Side-chain substitutions in a minibinder against RlpA

A phenylalanine on a loop of the target, the endolytic peptidoglycan transglycosylase RlpA from Oxalobacteraceae, lay against successive turns of the second helix of a 65-residue minibinder. Around it were other aromatic rings, an aspartate and several basic side chains. All the structures and outcomes described here were predicted by computation, and none was measured.

Target sequence: MTTVFFRYFSFAATAALLAACSSTPTTTSSGGKPSKYYLDDGPMKGITQEMVDALPEPVPKREPLNKFTQRPYTVLGKTFTPMTKLEPFKQRGKGSWYGTRYHGKKGSIGEPYDMLKLTAAHPTLPLPSYARVTNLENGKSVVVRLNDRGPFLHDRIIDLSYAAAMRLGYANRGSAELEVELLLP

Starting binder sequence: SEIEVDTDGATAEQLREVLEEFKSQGIKIDPIQGDLFREIAHNMTDEEFEEMEELLEEVLADENQ

Computed backbone of the complex, before any changes:
């Protein structure tokens, strides 16, 4: 049951990757907007740093872990083995954030992305769970609820919600060096 | 023969072709694969992204509970 689903997923992901990578690139300069969650999807009109700084942090708690997201999975030829229980974890690396175009789309545990909630995606930490994320450049920290899988590309360790990236002071820049610490409530 | 992988990323046409093929074969993908497609598409225009998203919703499995 579980194995069959992962084999199908791996095969489909591999096929999608090969087709996407083996096709001739197109240098289309359409009138569309450029990359969204780094430049064009920066601060939204009417959303200020003061408003985001006032958002309440999620209160860490032990929630039932999502069974589907505990299974090993393969993306782009890389196998991820999720943690199956809360235990001490700390990680440093580059993080980014979700663009506004993703708002309302459901993530891996079925929760819609809300750019104005303090949430994040992580490839292997338990879902749902809570982490303290610190911007190593400025020392700012925020607690986020982990509720999605990813990121999978460009050696990033975590993707924050728009609000969380604003709280940490890097939304306009698109990425920052972050420390992620799993909270054990 | 050897194929050199272009690391500039997928085009909107490439993603559309893959998703249309999945749809035509009745292949369903899970939410993690859905997240991957959206991540690949992050540099596309809003119009291209929404077209990909429409196709993606047709092939997403709703068994994520």

That phenylalanine was Phe152, and the binder met it with Ile32, Leu36 and Glu39. Elsewhere, the binder's third helix and the loop before it lay against target Arg101.

The first mutant changed binder Asn64 to His, and predicted binding stayed about the same. In the C-terminal loop, asparagine had grazed target Asn66. Histidine also brushed Phe68, Ser108 and Ile109, but made no firm contact. The starting sequence remained the best design so far.

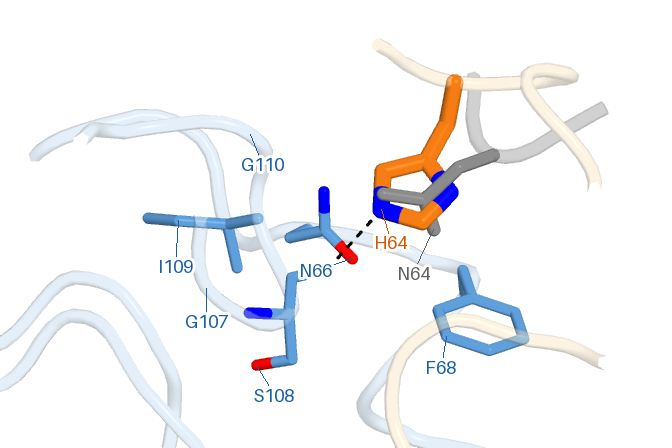
Asn64 to His, with the old side chain in gray, the new one in orange and target residues, including Asn66, Phe68 and Ile109, in blue. Dashes in these pictures mark polar contacts in a single prediction; a bond that most other predictions lack is treated as absent in the text.

Changing Asp35 to Asn, in the binder's second helix, made predicted binding stronger. The aspartate had sat close to another negative charge, target Asp148. Asparagine is similar in size but neutral and able to donate hydrogen bonds, and it bonded to both Asp148 and the backbone of Arg149. The gain probably came from replacing a repulsion with a polar match. This mutant became the best design so far.

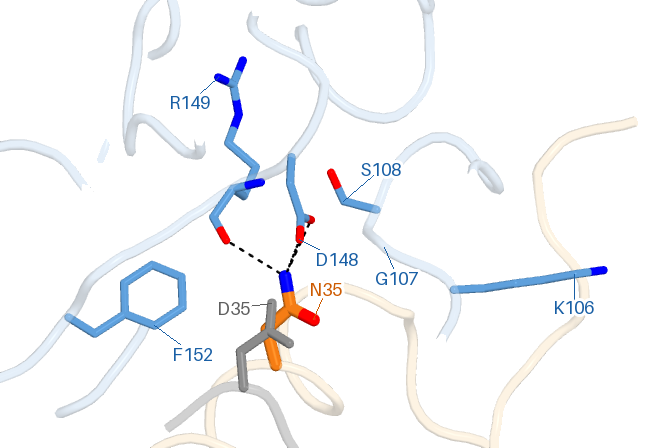
Asp35 to Asn, near target Ser108, Asp148 and Arg149.

With Arg38 to Tyr, on the same helix, predicted binding was weaker. Tyrosine still rested against target Tyr102, but the backbone-mediated hydrogen bonds with Tyr102 and Lys106 were gone. The binder also shifted, gaining contacts along its first strand while losing others, including the salt bridge from its Glu50 to target Lys105. The ring seemed a poor replacement for arginine's long, charged side chain, and Arg38 stayed.

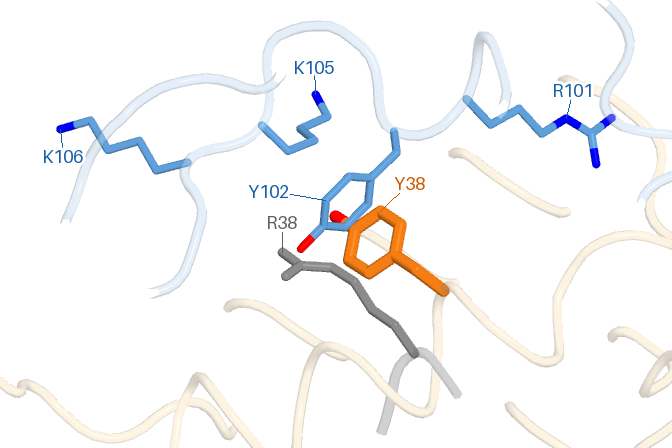
Arg38 to Tyr, beside target Tyr102, Lys105 and Lys106.

Ile3 to Met, in the binder's first strand, left predicted binding essentially unchanged. Isoleucine had lain against target Tyr8, whereas methionine, in a shifted pose, only skimmed Ser30. Losing that packing had no evident cost, but the substitution was not kept.

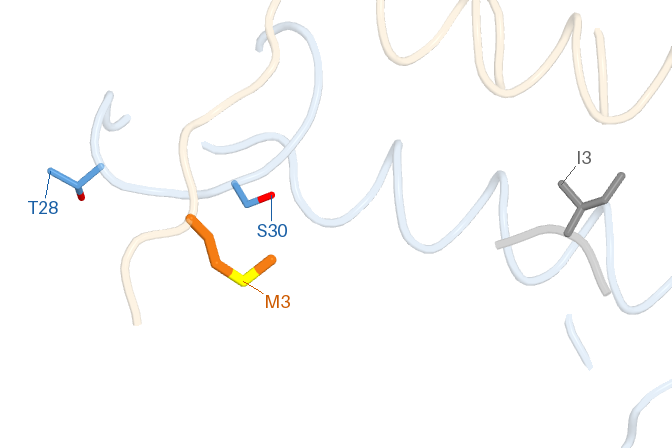
Ile3 to Met near target Thr28 and Ser30, with the old binder laid onto the new pose.

Predicted binding became far weaker when binder Met44 was changed to Glu. Both versions of this loop residue hydrogen-bonded to target Arg101 through the backbone. However, binder Ala41 lost its own bond to Arg101, and His42 gained contacts with target Tyr37 and Tyr38. A charge in place of a hydrophobic side chain may have unsettled the loop between the second and third helices. Methionine was retained.

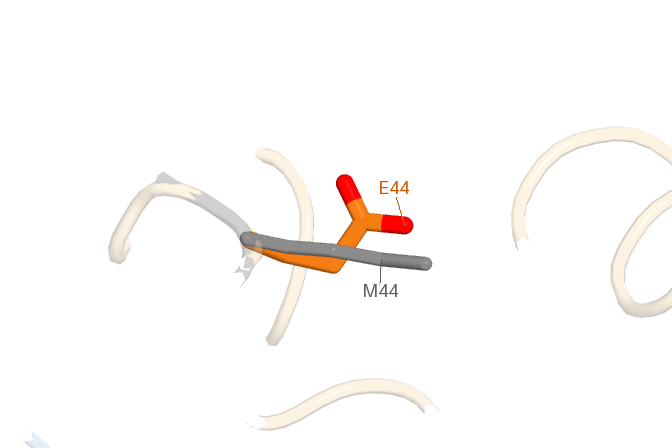
Met44 to Glu, with the old binder laid onto the new pose and no target residue close enough to draw.

Leu36 to Phe, in the binder's second helix, made no appreciable difference to predicted binding. Both side chains nestled against target Val75, Leu76 and Phe152, and the ring exchanged a contact with Phe9 for one with Phe6. This nonpolar patch apparently accepted either shape, and leucine stayed.

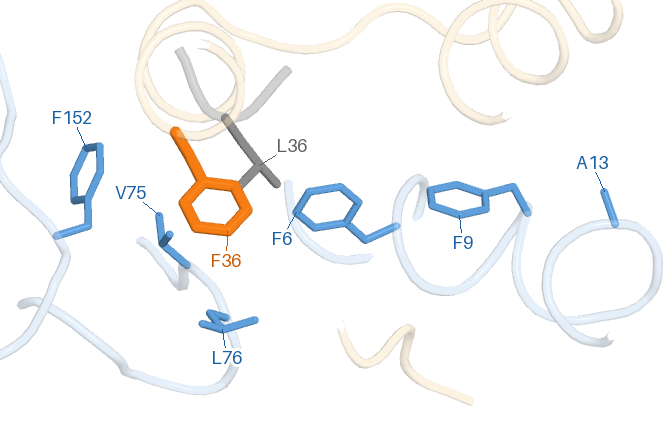
Leu36 to Phe, among target Phe6, Phe9, Val75, Leu76 and Phe152.

The Ala10 to Met mutant had weaker predicted binding and was set aside. Neither residue, in the loop after the binder's first strand, made a consistent contact with the target. The pose moved, but the contacts did not explain the loss.

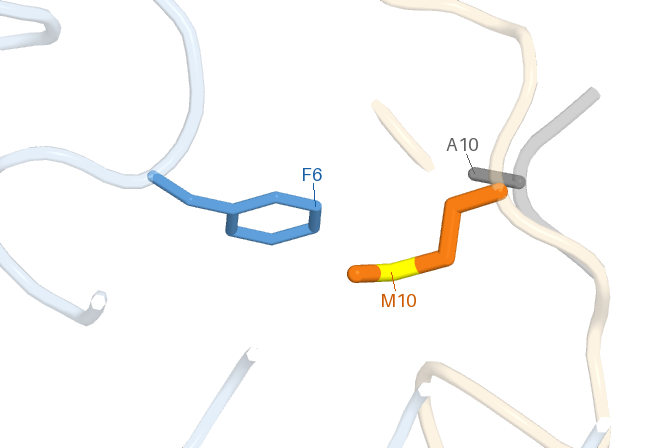
Ala10 to Met near target Phe6, with the old binder superimposed on the new pose.

After Glu2 to Leu, in the binder's first strand, predicted binding was much as before. A faint contact with target Tyr8 gave way to faint ones with Phe5 and Phe6, and binder Asp8 gained a hydrogen bond to target His154. These rearrangements brought no net advantage, so glutamate remained.

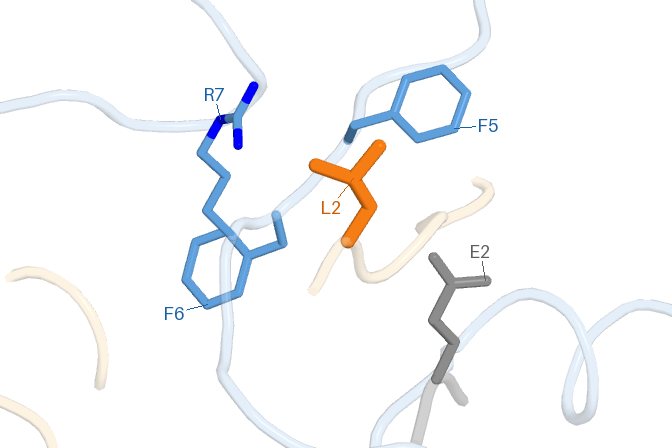
Glu2 to Leu near target Phe5, Phe6 and Arg7, with the old binder laid onto the new pose.

Changing the neighboring Ile3 to Trp also left predicted binding level. The bulky ring gave up isoleucine's packing against target Tyr8 and found no lasting partner. As with methionine, this suggested that little depended on that contact. Isoleucine was kept.

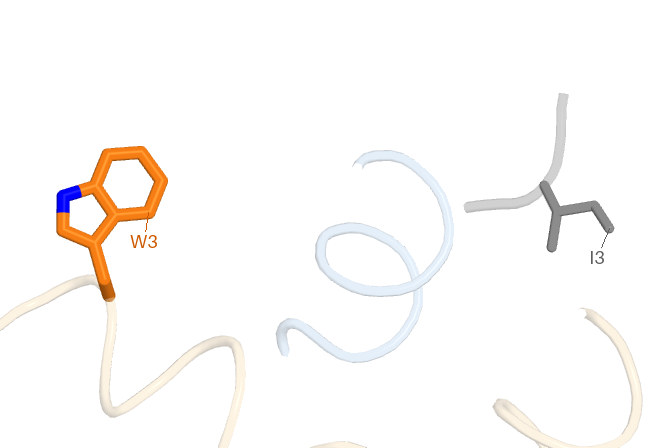
Ile3 to Trp, with the old binder superimposed on the new pose and no target residue near enough to draw.

Phe22 to Tyr, in the binder's first helix, gave stronger predicted binding. Phenylalanine had only grazed target Phe9, and tyrosine, which adds a hydroxyl to the ring, had no regular target contact in the shifted pose. The contacts therefore offered no reason for the gain. This mutant, carrying Asn35 and Tyr22, became the best design so far.

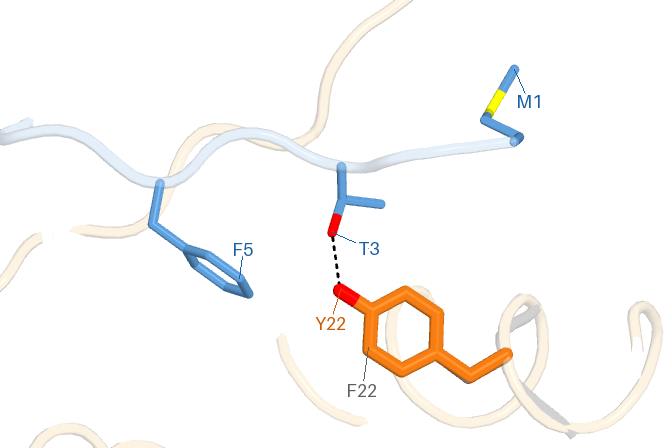
Phe22 to Tyr near target Met1, Thr3 and Phe5, with the old binder laid onto the new pose.

Substituting Glu63 to Val, in the binder's C-terminal loop, strengthened predicted binding. Glutamate had lain against target Gly110, while valine settled against Phe68. A small branched hydrocarbon plausibly suited that aromatic surface, since it can be buried without the cost of stripping water from a charge. Val63 joined Asn35 and Tyr22 in the best design so far.

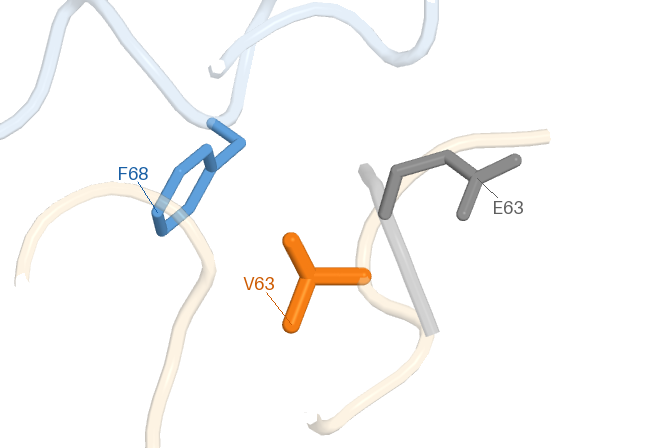
Glu63 to Val, beside target Phe68.

With Asp30 to Phe, just before the binder's second helix, predicted binding was far weaker. Aspartate had rested against target Phe68, but the mutant could not be placed reliably on the target, so its contacts were unknown. Aspartate often caps the start of a helix, and losing such a cap or crowding the site with a ring might have been responsible. Asp30 stayed.

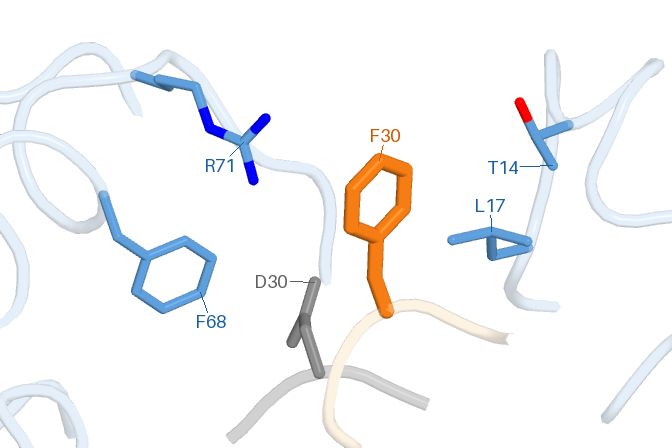
Asp30 to Phe near target Leu17, Phe68 and Arg71, with the mutant laid onto the earlier design's pose.

Binder Arg38 to Lys weakened predicted binding and was not kept. Lysine preserved the positive charge, the packing against target Tyr102 and the hydrogen bonds with Tyr102 and Lys106, so the contacts did not account for the result. Since tyrosine had also fallen short, the position may have favored arginine's flat guanidinium group in particular.

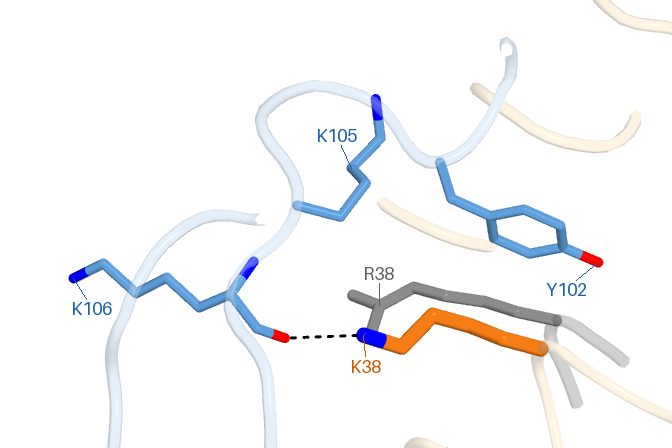
Arg38 to Lys, beside target Tyr102, Lys105 and Lys106.

Ile32 to Asp, in the binder's second helix, left predicted binding far weaker. Isoleucine had fitted among target Phe68, Tyr73, Arg149 and Phe152, whereas no trustworthy arrangement of the complex emerged with aspartate. Burying a carboxylate in this largely aromatic pocket was probably too costly, even with an arginine nearby. Isoleucine was retained.

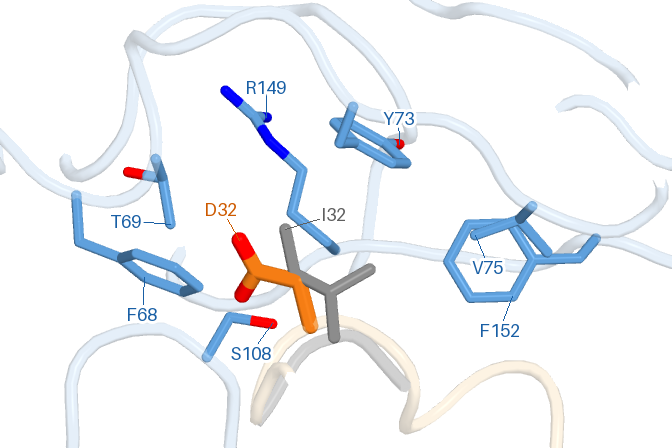
Ile32 to Asp among target Phe68, Tyr73, Arg149 and Phe152, with the mutant laid onto the earlier design's pose.

Predicted binding held steady with Asp6 to Asn, in the binder's first strand. Aspartate had lightly touched target Thr2 and Thr3, and asparagine merely added a brush with Met1. Unlike position 35, this position had no close acidic partner, which may be why removing the charge did little. The substitution was not carried forward.

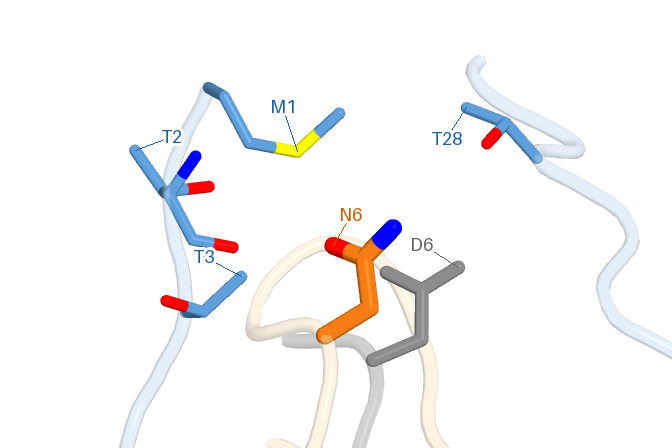
Asp6 to Asn, near target Met1, Thr2 and Thr3.

The best design overall combined Phe22 to Tyr, Asp35 to Asn and Glu63 to Val. Its predicted binding was far stronger than that of the start, and its interface was modelled with confidence.

Final binder sequence: SEIEVDTDGATAEQLREVLEEYKSQGIKIDPIQGNLFREIAHNMTDEEFEEMEELLEEVLADVNQ

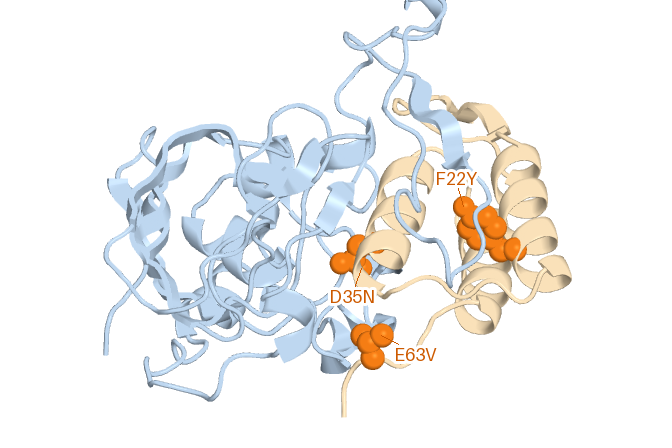
The final complex, with the target in pale blue, the binder in pale orange and the side chains that differ from the start as orange spheres.

The predictions favored a binder whose second helix carried the interface. It placed hydrophobic Ile32 in the pocket between target Phe68 and Phe152, leucine or phenylalanine at 36 against target Val75 and Leu76, a neutral amide at 35 beside target Asp148, and arginine at 38 against target Tyr102. Binder Glu39, Asp46 and Glu50 formed salt bridges with target Arg156, Arg101 and Lys105, respectively, although no mutant tested them.

Away from that helix, the predictions preferred valine at 63 against target Phe68 and tyrosine at 22, which in the final complex lay against target Tyr8. The binder's first strand paired with the target's N-terminal strand through backbone hydrogen bonds, perhaps explaining its tolerance of side-chain changes. The choices the predictions disfavored were a negative charge at binder positions 32, 35 or 44, phenylalanine at 30, methionine at 10, and tyrosine or lysine in place of Arg38.